Interviewer: The target is a LytR/AlgR family response regulator transcription factor from Thermoanaerobacterium thermosaccharolyticum: MIRAIIAEDEDSLRREISRKVMGISDVKVEYITNEGKDLLNAILKVKPELAILDIKLPEMTGLEVVKNIRDLLPNTEIIFITSYEEYIKDAVRLYAADYIIKPINYERLFNKKEI

The starting nanobody, numbered sequentially, is: QVQLQESGGGLVQAGGSLTLSCAVSGLTFSTNAIGWFRQAPGKEREFVAAIRLIDDRTYYTDSVKGRFTISRDNAKNTVFLQMNSLKPEDTAVYYCAASEVNIFSGRIFEEQFGYWGQGTQVTVSS

Designer: Every structure and every effect on binding here is a computed prediction, with nothing measured.

Interviewer: The first trial makes N102R, F104Y, S105F and F109L in the binder's CDR3 loop. What happens?

Designer: A large predicted loss. In the parent sequence, N102 hydrogen-bonds to target E30, F104 rests against target Y31, A42, K45 and V46, and F109 covers target R14, I32, T33 and N34. The variant has no reliable pose, so no single swap can be blamed.

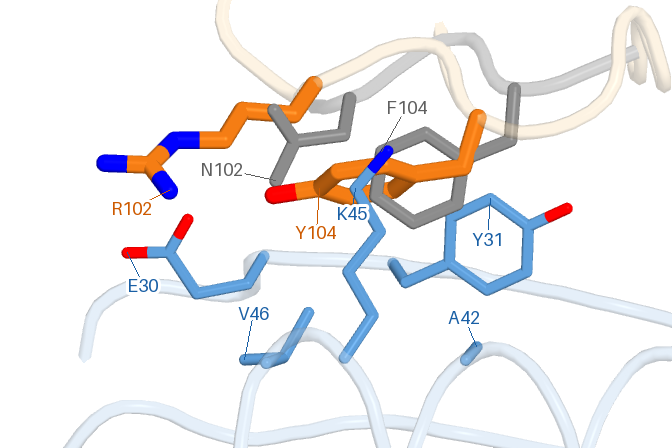
F104Y and N102R near target E30, Y31 and V46, with old side chains gray, new ones orange and target residues blue. Only one of the repeated predictions is pictured each time, with dashes for its possible hydrogen bonds; a bond that most other predictions lack is treated as absent in the text.

Interviewer: What about V101R, N102R, F109Q and E111A?

Designer: The predicted loss is large, and the binding position is uncertain. V101 normally lies against target Y31 and I32, where a charged arginine may fit poorly. Alanine also cannot keep E111's salt bridges to target R14 and R15.

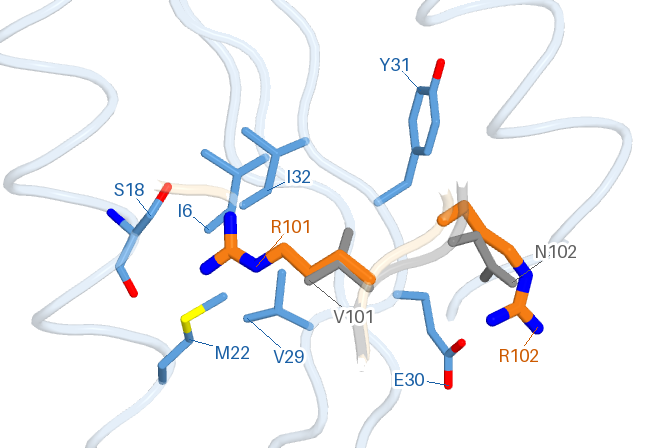
N102R and V101R, overlaid on the parent pose, near target E30, Y31 and I32.

Interviewer: And E100D, V101F, F109N and E111W?

Designer: Another large predicted loss, without a trustworthy pose. E100 bonds to target K28 through its backbone, which aspartate could also do. I suspect the added bulk at 101 and 111, or the missing ring at 109.

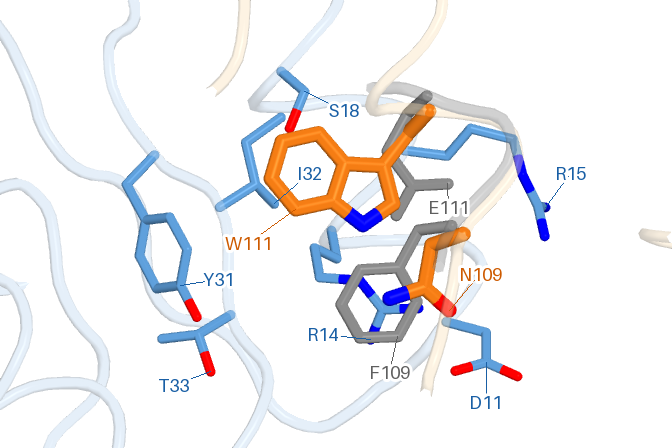
E111W and F109N, overlaid on the parent pose, near target R14, R15 and I32.

Interviewer: Next come R107M, F109I, E111R and Q112R.

Designer: They bring a large predicted loss and no settled pose. Methionine cannot reproduce R107's salt bridges to target E35 and D38, while arginine at 111 would face the target's own R14 and R15, probably repelling them.

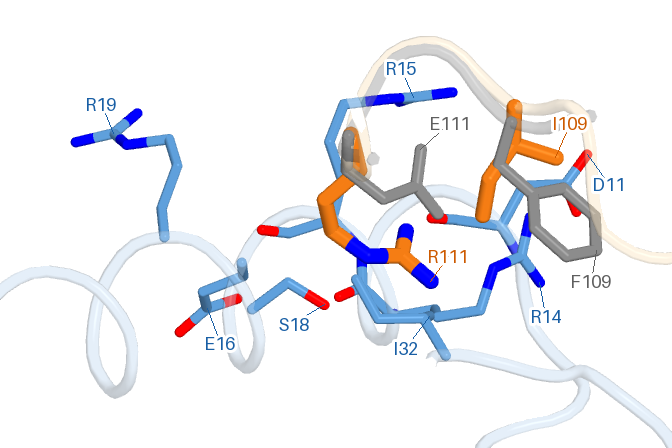
E111R and F109I, overlaid on the parent pose, near target R14, R15 and I32.

Interviewer: How do E100V, R107N, E111Q and Q112E fare?

Designer: The result is a large predicted loss, with placement unresolved. The charges behind the salt bridges at 107 and 111 disappear, and Q112, which leans on target I32, becomes acidic. Their separate effects are unknown.

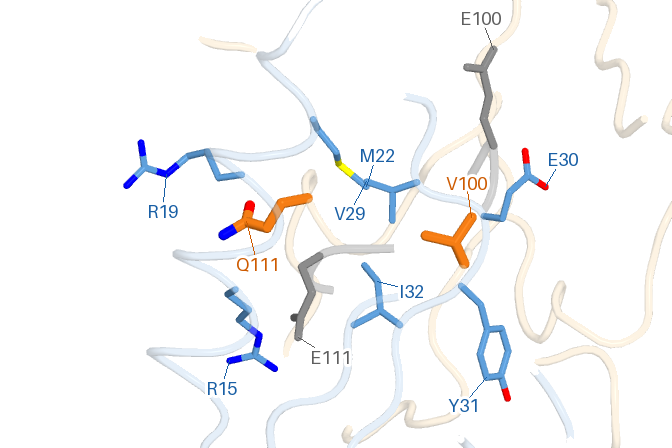
E111Q and E100V near target R15, R19 and V29.

Interviewer: Suppose the swaps are V101N, N102L, S105K and F109I.

Designer: That is a large predicted loss, with no dependable pose. Position 101 turns polar beside target Y31 and I32, and leucine cannot make N102's side-chain hydrogen bonds to target E30. Either might contribute.

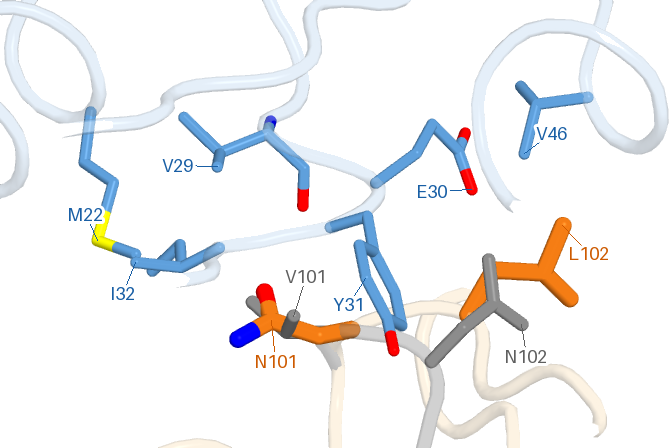
V101N and N102L near target E30, Y31 and I32.

Interviewer: What comes of N102H, I103F, R107K and Q112R?

Designer: A large predicted loss, and the complex is poorly defined. Lysine preserves the charge at 107, and I103 has no lasting target contact to lose. Larger side chains at 102 and 112 might crowd the target's E30 to I32 strand.

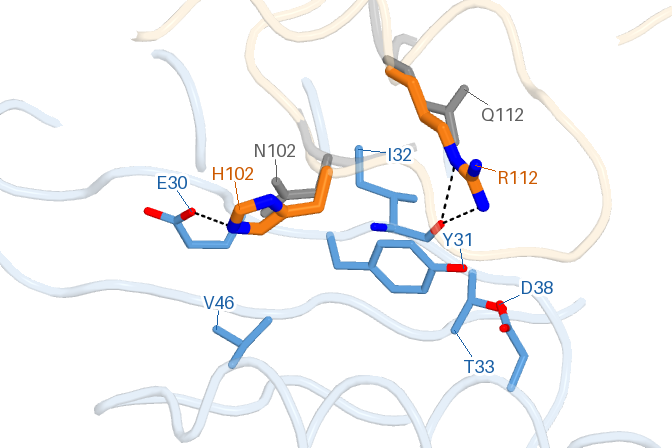
N102H and Q112R near target E30, Y31 and I32.

Interviewer: Then F104S, S105T, R107G and F109W?

Designer: These give a large predicted loss and no credible pose. Serine is too small to cover F104's patch on the target, and glycine removes the side chain reaching target E35 and D38. Both plausibly weaken the fit.

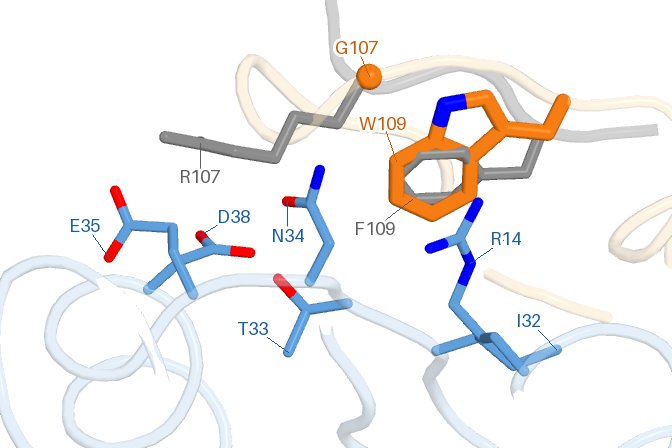
F109W and R107G, overlaid on the parent pose, near target I32, E35 and D38.

Interviewer: How about E100S, F104V, R107Y and F109Y?

Designer: Again a large predicted loss with uncertain placement. Valine offers target Y31 and V46 less surface than F104 does, and tyrosine at 107 cannot form salt bridges, though neither effect is isolated.

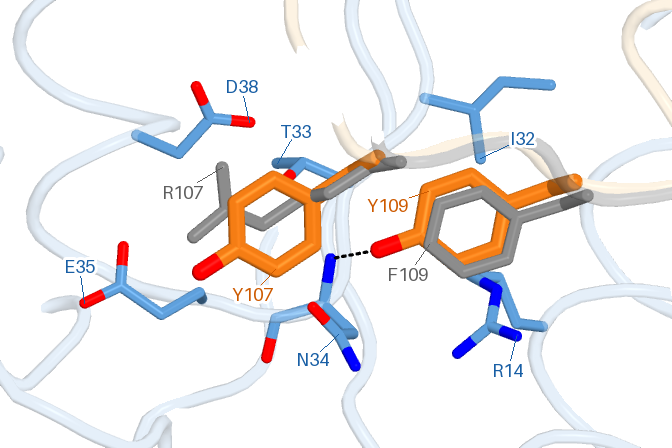
F109Y and R107Y near target N34, E35 and D38.

Interviewer: What do V101L, N102Q, R107K and E111I do?

Designer: They give a predicted gain and become the parent sequence. L101 keeps target Y31 and I32 and also reaches M22, V29 and E30, suggesting that leucine fills this partly hydrophobic patch more fully. Q102 retains only the backbone-to-backbone bond with target E30. K107 touches target E35, I111 lies against target R15 and S18, and S105 gains hydrogen bonds to target Y31 and D38. The salt bridges at 111 are evidently dispensable here, but the credit belongs to the set.

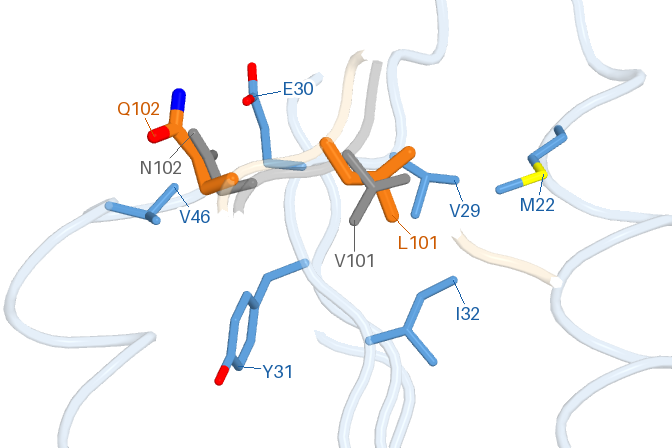
V101L and N102Q near target M22, V29, E30 and I32.

Interviewer: From there, what about E100Q, L101V, Q102L and I103F?

Designer: A large predicted loss, leaving no reliable pose. Returning to valine probably surrenders leucine's reach toward target M22 and V29, but the start has valine and still docks, so the other swaps likely matter too.

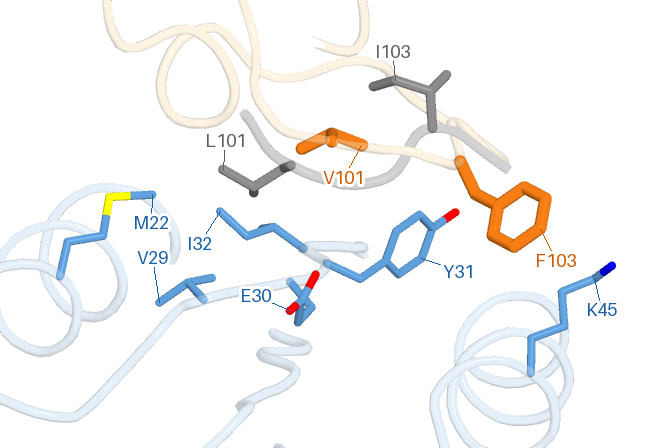
L101V and I103F, overlaid on the parent pose, near target M22, V29 and Y31.

Interviewer: And Q112S alone?

Designer: It is a predicted gain, so it joins the parent sequence. Q112 rests on target I32 and hydrogen-bonds to its backbone, whereas serine only grazes it. Losing contacts does not explain the gain, though a smaller side chain might let the loop settle more easily.

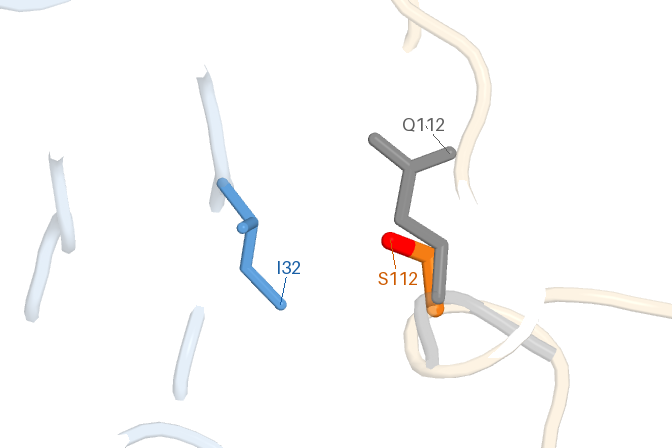
Q112S beside target I32.

Interviewer: What does L101M do?

Designer: Predicted binding is essentially unchanged, and leucine stays. Methionine holds target V29, E30 and I32 but lets go of M22 and Y31, while I111 loses target R15. This position seems to tolerate a flexible hydrophobic side chain of similar size.

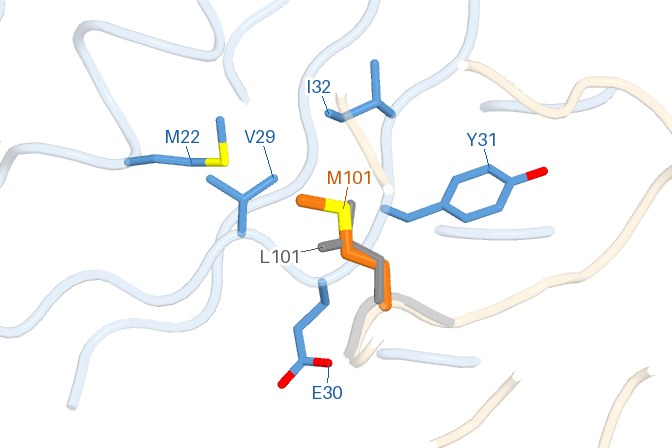
L101M near target M22, V29 and I32.

Interviewer: Next are E100I, L101F, F104P and S112N.

Designer: The predicted loss is large, with no convincing pose. Proline removes the ring lying on target Y31 and V46 and constrains the loop's backbone. Phenylalanine may also be too bulky for L101's place.

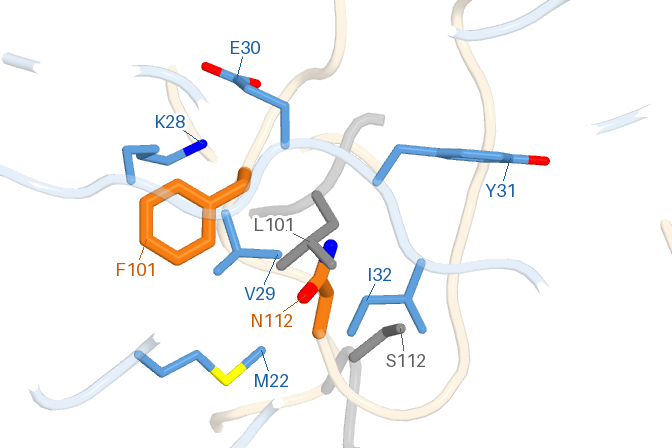
L101F and S112N, overlaid on the parent pose, near target M22, Y31 and I32.

Interviewer: What of F104Y, K107R, E110Y and I111R?

Designer: A large predicted loss, with the pose in doubt. I111 sits against target R15, S18 and M22, so arginine would again put like charges together. Tyrosine also adds a polar hydroxyl to F104's largely hydrophobic setting. Both are only suspects.

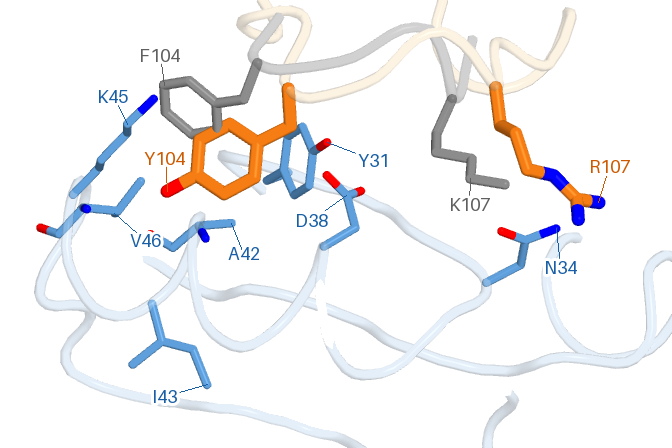
F104Y and K107R, overlaid on the parent pose, near target Y31, D38 and V46.

Interviewer: And E100D, L101I, S105G and I111V?

Designer: These make a plain predicted loss. D100 keeps the backbone bond to target K28, but I101 and V111 both lose target M22, and glycine drops S105's hydrogen bonds to target Y31 and D38. K107 also loses its salt bridge to target E35. Q102 gains a bond to target E30, and binder E44 no longer sits near the like-charged target D11, but apparently that cannot compensate.

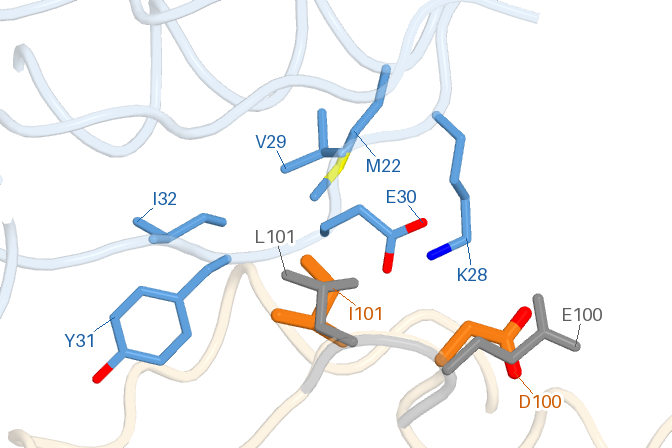
L101I and E100D near target M22, K28 and I32.

Interviewer: What happens with F109Y by itself?

Designer: It causes a large predicted loss. Tyrosine stays against target R14, I32 and N34 and adds a hydrogen bond to N34, but loses T33. That modest shift does not account for the size of the drop.

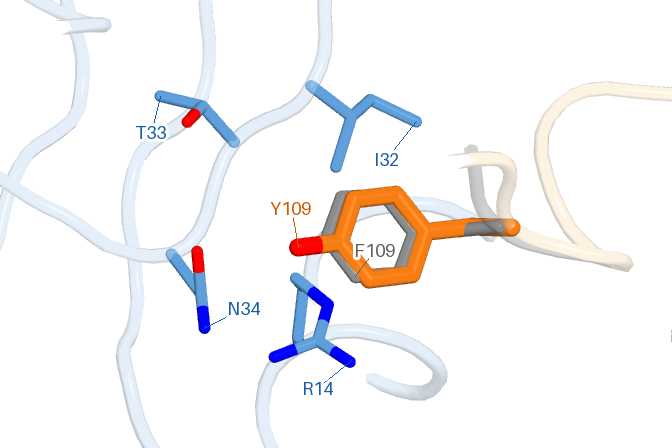
F109Y among target R14, I32, T33 and N34.

Interviewer: And F109Y together with I54S, I103V and G106D?

Designer: A predicted gain, and all four swaps are kept. Y109 now retains target T33 alongside R14 and I32, and hydrogen-bonds to both the backbone and side chain of target N34. K107 also bonds to N34, while I111 loses target R15. None of S54, in CDR2, V103 or D106 contacts the target steadily. Since tyrosine alone fares poorly, they may act by shaping the loop, though which one matters is unknown.

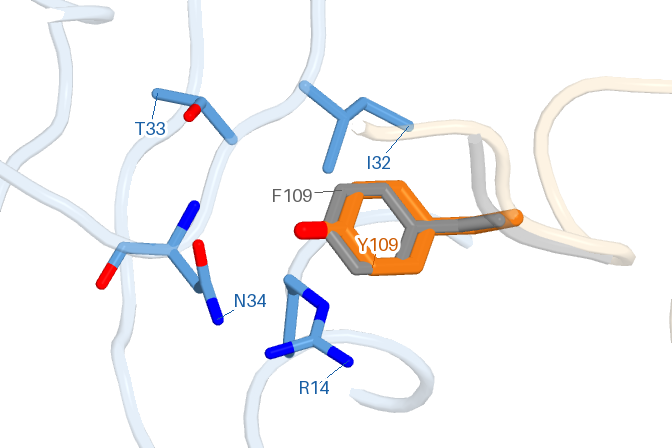
F109Y in the combined variant, among target R14, I32, T33 and N34.

Interviewer: Which design is best overall?

Designer: That last one, a large predicted gain over the start, with a confidently modelled interface: QVQLQESGGGLVQAGGSLTLSCAVSGLTFSTNAIGWFRQAPGKEREFVAAIRLSDDRTYYTDSVKGRFTISRDNAKNTVFLQMNSLKPEDTAVYYCAASELQVFSDKIYEISFGYWGQGTQVTVSS

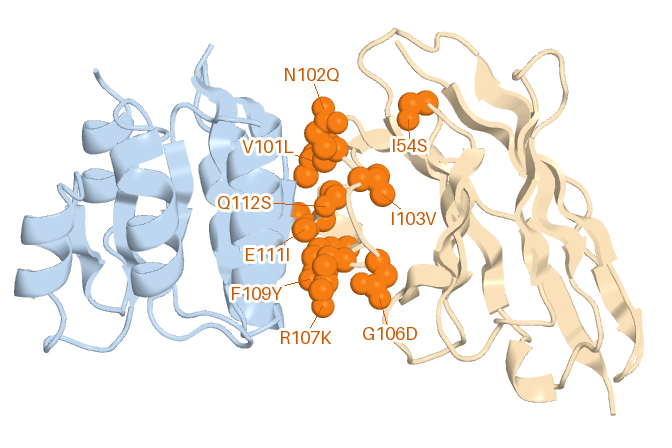
The final complex, with the target pale blue, the binder pale orange and side chains differing from the start as orange spheres.

Interviewer: What does this target want from a binder?

Designer: The predictions favor a CDR3 lying along the target's K28 to T33 strand, held by backbone bonds from binder positions 100 and 102. They favor a medium hydrophobic side chain, leucine or methionine, at 101, and isoleucine at 111 against the target helix bearing S18, R19 and M22. The best design also has phenylalanine at 104 on target Y31, A42, K45 and V46, serine at 105 bonding to target Y31 and D38, and lysine at 107 by target N34 and E35. Small serine beats glutamine at 112. Position 109 appears to want an aromatic ring, with tyrosine favored only alongside the accompanying swaps.

The predictions discourage arginine at 111, polar or aromatic residues at 101, and replacing F104, although those warnings come from combined swaps. An extra hydrogen bond is no guarantee of a predicted gain, so judge each swap with its neighbors.